The target is a type II toxin-antitoxin system HigB family toxin from Verrucomicrobiota: MRIITRKFLEAAKRTHAKARAPLDHWFRITRAAQWRDFNQTRKTFAHADQVTAKSGRIVTVFNITNDFRLITAIHYNRQEVFTMRFLTHAEYSKNTWIASL

The starting antibody Fv, numbered sequentially along its heavy (HC) and light (LC) chains: VH: EVKLLESGGGLVQPGGSQKLSCAASGFTISAYAMSWVRQAPGKGLEWIGEILPGGSTANYTPSLKDKFIISRDNAKNTLYLQMSKVRSEDTALYYCARKRFGRLDYWGQGTTLTVSS VL: DIVMTQAAFSNPVTLGTSASISCRSSKSLTDSFGITALYWYLQKPGQSPQLLIYQGSNRYSGVPDRFSSSGSGTDFTLRISRVEAEDVGVYYCAQQHGELMTFGGGTKLEIK

A model of the two together, with the target as the first chain:
Amino acid sequence: MRIITRKFLEAAKRTHAKARAPLDHWFRITRAAQWRDFNQTRKTFAHADQVTAKSGRIVTVFNITNDFRLITAIHYNRQEVFTMRFLTHAEYSKNTWIASL
Amino acid sequence: EVKLLESGGGLVQPGGSQKLSCAASGFTISAYAMSWVRQAPGKGLEWIGEILPGGSTANYTPSLKDKFIISRDNAKNTLYLQMSKVRSEDTALYYCARKRFGRLDYWGQGTTLTVSS
Amino acid sequence: DIVMTQAAFSNPVTLGTSASISCRSSKSLTDSFGITALYWYLQKPGQSPQLLIYQGSNRYSGVPDRFSSSGSGTDFTLRISRVEAEDVGVYYCAQQHGELMTFGGGTKLEIK
Repeated sequence: MRIITRKFLEAAKRTHAKARAPLDHWFRITRAAQWRDFNQTRKTFAHADQVTAKSGRIVTVFNITNDFRLITAIHYNRQEVFTMRFLTHAEYSKNTWIASL
Repeated sequence: EVKLLESGGGLVQPGGSQKLSCAASGFTISAYAMSWVRQAPGKGLEWIGEILPGGSTANYTPSLKDKFIISRDNAKNTLYLQMSKVRSEDTALYYCARKRFGRLDYWGQGTTLTVSS
Repeated sequence: DIVMTQAAFSNPVTLGTSASISCRSSKSLTDSFGITALYWYLQKPGQSPQLLIYQGSNRYSGVPDRFSSSGSGTDFTLRISRVEAEDVGVYYCAQQHGELMTFGGGTKLEIK
């Protein structure tokens, strides 16, 4: 998968030191992956979740440890993963991000 | 607060069809994956399948794939289980549940389907 | 499919003592991130199942800390310290490592 953008992940790692190694690991695995649908994504990351935002956009959410959530949009036909939000578990649980996407 | 309420159970003859409903409140049903789980009398839990947020994508236990269709009506905030060609072994308590990150965090109280012999 | 195996009964326990419930999977449940796709549910008599443990060892909201889960790979144990009368019921392990979810057969916890 092509990840768009690495700059977003670098900013998240600077803000959250505990997320550095887990985000690097997520990046390496995801870049090497060739997922064709969400079922394949879940075989790689069994914790992944799909959510529909209010805009109707389907996002895929990854647990980056128990403390963080990486919100992405995955274009399986283009083999692209867009990084959209990086939230603490507490911020994610408020569901305010659903309205903004 | 999150609530799930199943309905549409009852007595059905073998070979018949039935549609179960699950009314959701406290959350938008289209936002998350939803599952059906059944429990035959005196038996354990059996996962039937799920419907993903992305429209019509559903996954089923392989032995049940051709018998059951999971759907939802987003306007009514309601999940459905369409059953066809029911047999006596389909007699069970049918639960709906919300799925988040692979876990079933909220369950309804279930609705009972009884297939007469 | 990933098969989840449990004994149908635990040894009966005395109130206030510890209980252990074992679960075995036919394949490793550890994902590429190191998260274990193992879940525990309790069904009390006459009730719907309720989530206890998610993703290996995490307690769900409102679950007492006397419940814990351990194990790795294919072998898992739910431990209940200081068993109370309200803990009576059937304990199911479950997995979702991919598109299919499967439950164990359930283990009935009984009090002496």

Every structure and binding outcome here is a computed prediction, not a measurement.

## Variant 1

How does HC G54A with LC S32I compare with the starting design, our first reference?

Result: Predicted affinity is lower. In CDR-L1, LC S32 hydrogen-bonds to target H25 and the target T44 backbone, whereas isoleucine only rests against target I29. The branched side chain lacks a hydroxyl and may displace the loop. HC A54 hardly reaches the target.

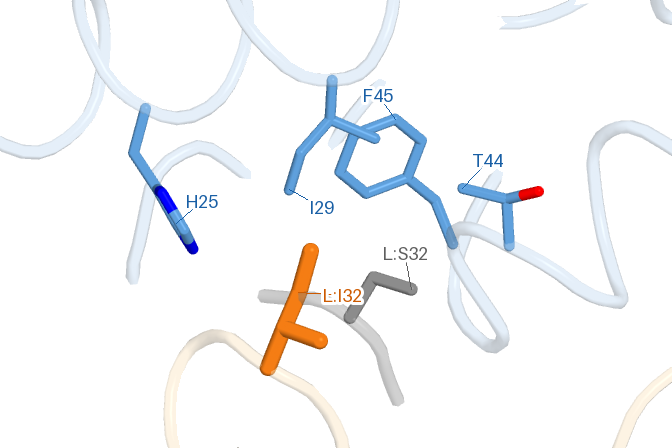
LC S32I near target H25, I29, T44 and F45, with the old side chain gray, the new one orange and the target blue. Here and below, any dashes link polar atoms that lie close in one sampled model; only those that persist from model to model count as bonds in the text.

## Variant 2

What happens with HC G54S and LC S32T/G98E?

Result: This is a much poorer predicted binder, and the model cannot place it reliably. Threonine keeps a hydroxyl at LC 32 but adds a methyl beside target T44. Crowding is possible, as is strain from replacing the flexible glycines.

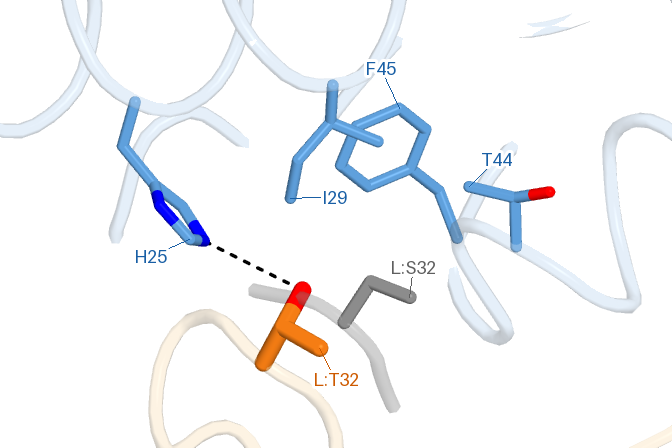
LC S32T with target H25, I29, T44 and F45.

## Variant 3

Do HC K99L and LC D31Y/Q55L help?

Result: By the model, binding is less likely. HC L99 removes a positive charge near target R42, but LC Y31 loses the aspartate's hydrogen bonds to target A46 and H47, and LC L55 loses the bond to target N63. These polar losses may outweigh any relief from repulsion.

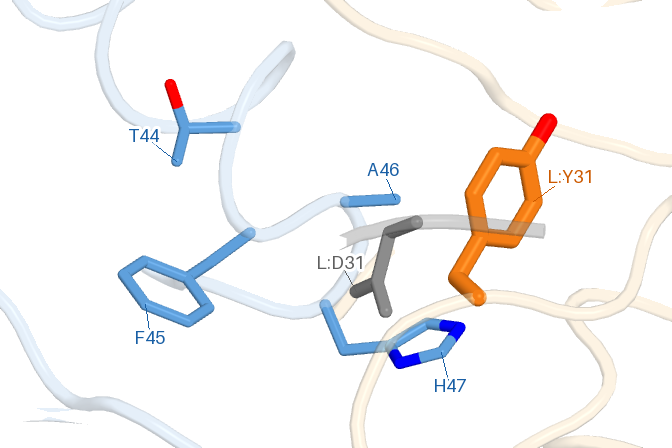
LC D31Y beside target T44, F45, A46 and H47.

## Variant 4

What do HC A31V/G54A and LC I35F do together?

Result: Predicted affinity rises, making this the reference. HC V31 keeps the backbone hydrogen bond with target T52, while HC A54 meets target I58 and bonds through its backbone to target Q50. The larger LC F35 reaches target T65 as well as H47. Fuller packing probably helps, though no mutation is isolated.

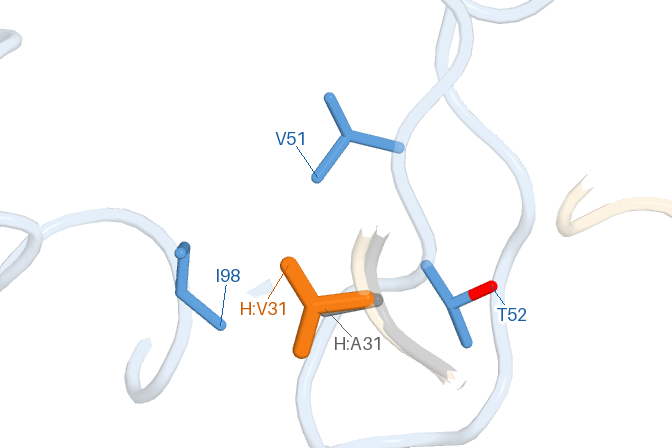
HC A31V near target V51, T52 and I98.

## Variant 5

How does the new reference respond to HC A54T and LC D31L/Q96D?

Result: Predicted affinity falls. HC T54 loses the bond to target Q50. LC L31 lies against target A46 and H47, but its hydrocarbon side chain cannot reproduce aspartate's bond to the A46 backbone. LC 96 remains peripheral.

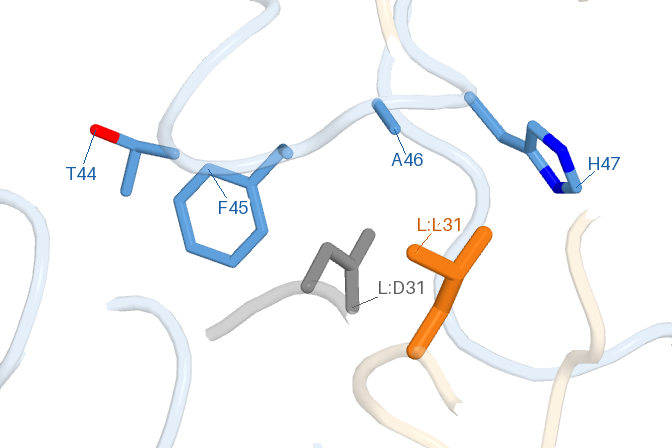
LC D31L with target T44, F45, A46 and H47.

## Variant 6

What follows from HC F101V and LC D31S?

Result: The variant is far less likely to bind, by the model. In CDR-H3, HC F101 lies against target D49, V61, N63, R69 and Y92. Valine, seemingly too short, keeps only the backbone bond to D49. LC S31 makes no lasting contact, and neighboring LC S32 loses its hold on target T44.

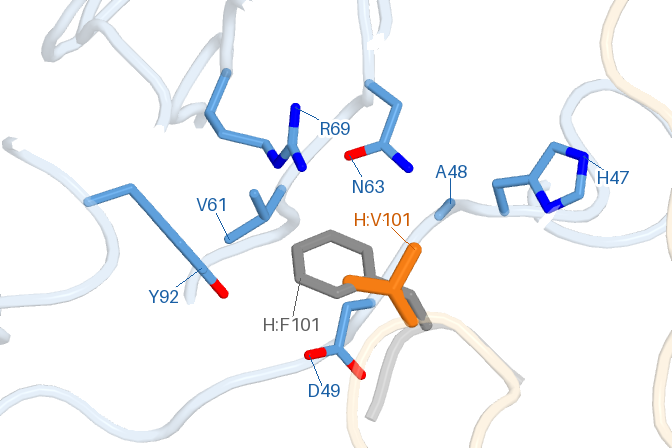
HC F101V among target D49, V61, N63, R69 and Y92.

## Variant 7

How do HC L52N and LC S32L/A37V fare?

Result: Predicted affinity drops sharply, with no dependable bound structure. Polar asparagine replaces the leucine that covers target F38, and LC 32 loses its hydroxyl near target T44. Either could matter, as could the added bulk at LC 37.

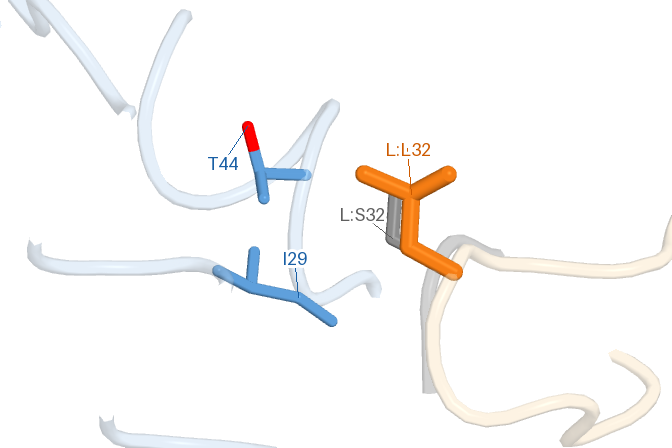
LC S32L near target I29 and T44.

## Variant 8

What is the effect of HC Y32F/R100H and LC F35M?

Result: It is a far poorer predicted binder. HC F32 loses the tyrosine's contact with target V51, and LC M35 keeps target H47 but loses T65. HC 100 only grazes the target before and after. These modest changes do not readily explain so large a drop.

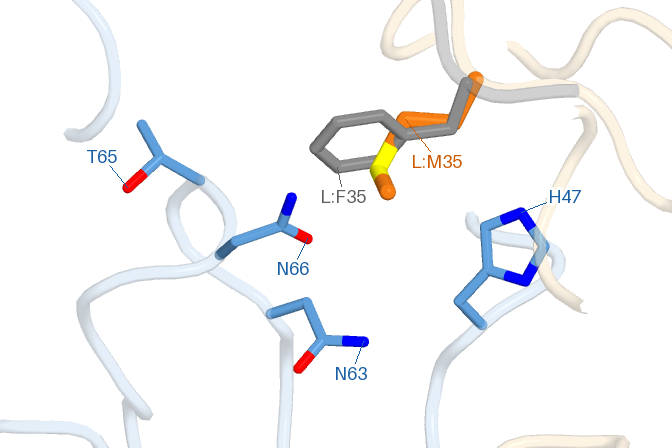
LC F35M with target H47, N63, T65 and N66.

## Variant 9

Where do HC N59I and LC S32T/F35T lead?

Result: Predicted affinity is much lower, and the binding orientation is uncertain. Isoleucine cannot make the side-chain hydrogen bond from HC N59 to target N39, and LC T35 offers less surface than a ring. LC S32T has now appeared in two large losses, though never alone.

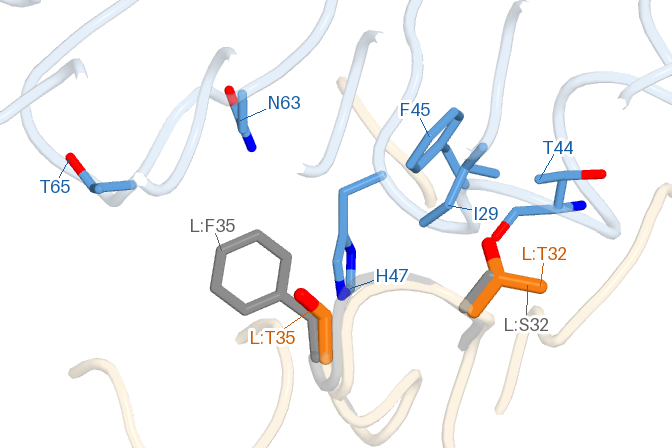
LC S32T/F35T overlaid on the earlier design's pose, near target I29, T44, H47 and T65.

## Variant 10

What comes of LC F33D/Q96K/E99V?

Result: The model makes binding less likely. LC F33 nestles among target P22, H25, W26, F45 and I64, and aspartate retains only F45. LC K96 brings a positive charge near target R42, which LC V99 now touches. Charge in a largely hydrophobic patch and repulsion from R42 are both plausible costs.

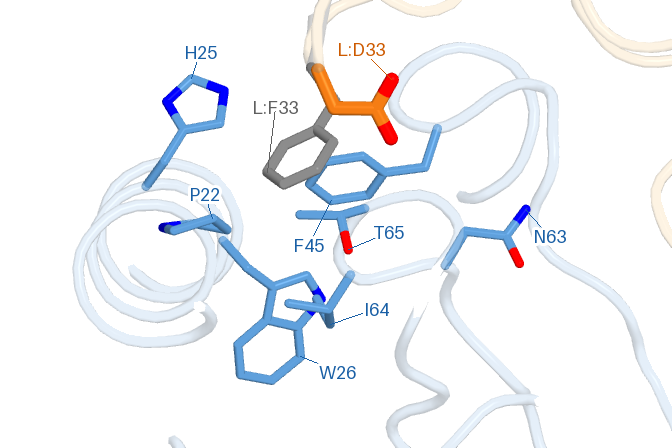
LC F33D among target P22, H25, W26, F45 and I64.

## Variant 11

How do HC E50A/P53M and LC F35I compare?

Result: Binding is far less likely by the model, which finds no trustworthy arrangement. Alanine removes the salt bridge from HC E50 to target R42, and methionine replaces a rigid proline lying against target Q50 and V51. LC 35 also loses its ring, so the cause is unresolved.

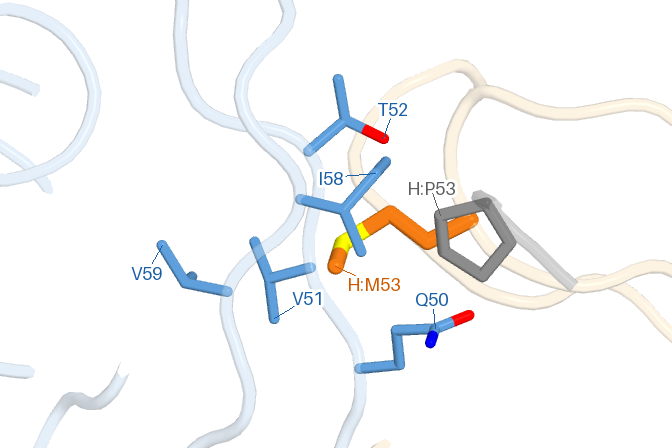
HC P53M overlaid on the earlier design's pose, near target Q50, V51 and I58.

## Variant 12

What about HC A33I/F101M with LC E99V?

Result: This is a better predicted binder and becomes the reference. HC I33 reaches target F38, which alanine does not. HC M101 gives up target N63 and R69 but, unlike valine, still spans D49, V61 and Y92, suggesting that length matters more than a ring. LC V99 stays against target N39, and HC R100 gains a hydrogen bond to target Y92.

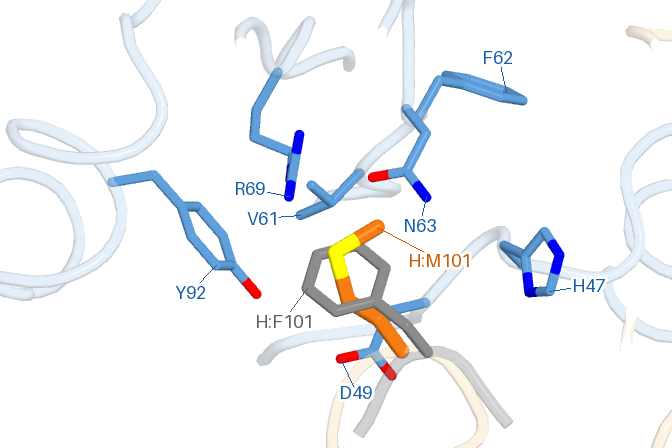
HC F101M with target D49, V61, N63, R69 and Y92.

## Variant 13

Does LC F33N/F35Y/Q96K change the prediction?

Result: Predicted affinity is lower. LC N33 keeps only target F45 from the phenylalanine's patch. LC Y35 and K96 gain hydrogen bonds to the backbones of target T65 and A46, respectively, but the lysine again sits near target R42. HC R100 also loses its bond to target Y92.

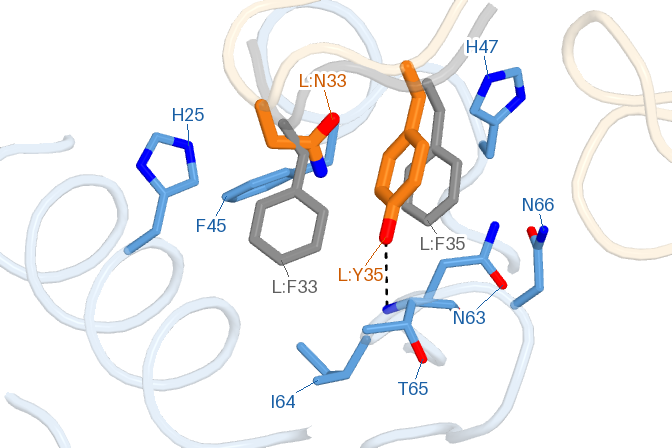
LC F33N/F35Y near target H25, F45, H47, N63 and T65.

## Variant 14

And LC F33N paired with LC V99T?

Result: Predicted affinity is about the same, and the reference stays. LC N33 again sheds most of the ring's contacts, but now bonds to the target N63 backbone, perhaps compensating. LC T99 still meets target N39. The previous loss may therefore owe more to LC F35Y or Q96K.

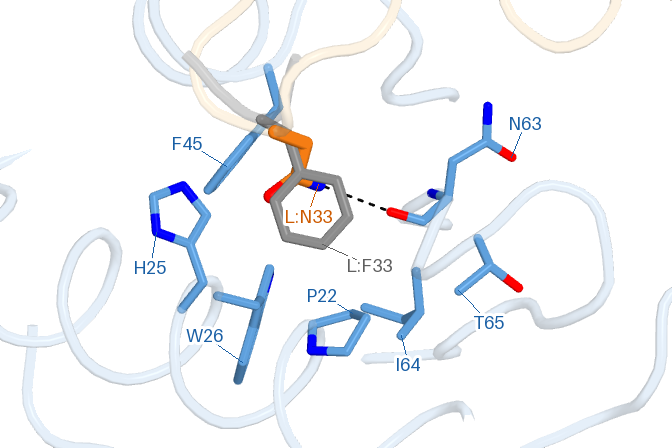
LC F33N with target P22, W26, F45, N63 and I64.

## Variant 15

What results from HC S30G and LC A37M?

Result: The model finds binding more likely, so both mutations enter the reference. HC G30 loses a backbone bond to target T52, but LC M37 extends onto target A46 and H47, which alanine only brushes. HC M101 and LC D31 also engage H47. Closer packing around this target loop is a plausible explanation.

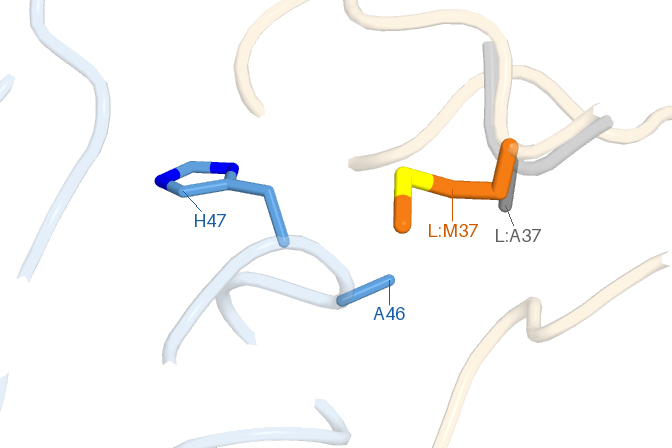
LC A37M beside target A46 and H47.

## Variant 16

How does HC V31L with LC Y54D perform?

Result: It is a poorer predicted binder. HC L31 preserves valine's contacts with target T52 and I98. At framework position LC 54, the shorter aspartate loses tyrosine's hydrogen bond to target H89, making it the likelier cause. HC M101 also slips away from target Y92.

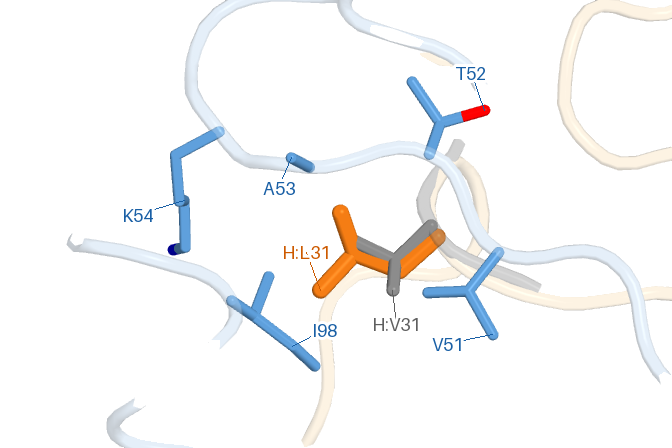
HC V31L near target V51, T52 and I98.

## Variant 17

What does LC F35I/H97Y/V99I do?

Result: Predicted affinity is essentially unchanged, so the reference stands. LC I35 loses target T65, while LC Y97 settles against target A46 and LC I99 adds target K43. The gains may offset the loss.

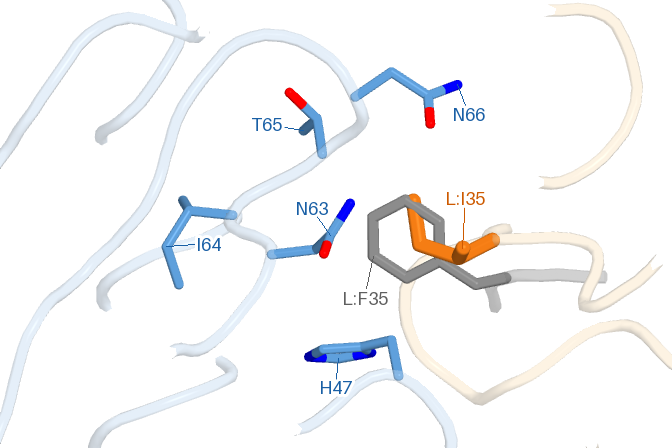
LC F35I with target H47, N63, I64 and T65.

## What the predictions favor

Variant 15 is the best design, with a confidently modelled interface and much higher predicted affinity than the start. It carries HC S30G/A31V/A33I/G54A/F101M and LC I35F/A37M/E99V: VH: EVKLLESGGGLVQPGGSQKLSCAASGFTIGVYIMSWVRQAPGKGLEWIGEILPAGSTANYTPSLKDKFIISRDNAKNTLYLQMSKVRSEDTALYYCARKRMGRLDYWGQGTTLTVSS VL: DIVMTQAAFSNPVTLGTSASISCRSSKSLTDSFGFTMLYWYLQKPGQSPQLLIYQGSNRYSGVPDRFSSSGSGTDFTLRISRVEAEDVGVYYCAQQHGVLMTFGGGTKLEIK

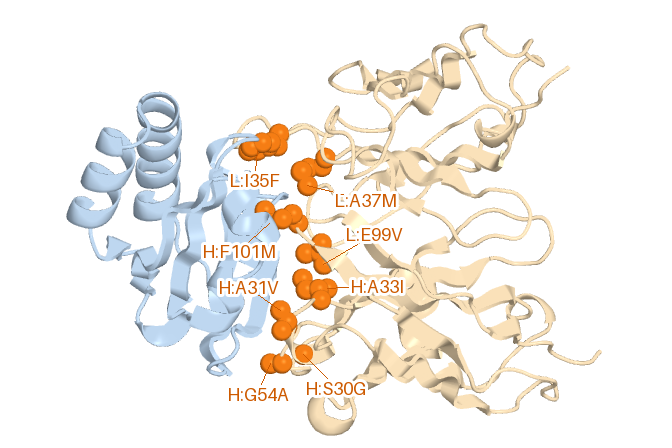
The final complex, with the target pale blue, the binder pale orange and side chains that differ from the start as orange spheres.

Because mutations always come in groups, individual preferences are inferences. The predictions favor small polar residues against the target's T44 to H47 stretch: every variant replacing LC D31 or S32 is a poorer predicted binder. Beside them, they favor hydrophobic bulk, with LC F35 and M37 around target H47. LC F33 covers the patch at target W26 and F45, although asparagine can be tolerated.

On the heavy chain, they favor hydrophobic HC I33 and L52 against target F38, HC V31 by target T52 and I98, and a long nonpolar side chain at HC 101 reaching target V61 and Y92. The best design also keeps the HC E50 salt bridge to target R42, and hydrogen bonds from HC N59 to target N39, HC R100 to target Y92, LC Y54 to target H89 and LC Q55 to target N63.

The predictions argue against trading those polar partners for nonpolar ones, shortening HC 101 to valine, enlarging LC 32, or placing a charge at LC 96 near target R42.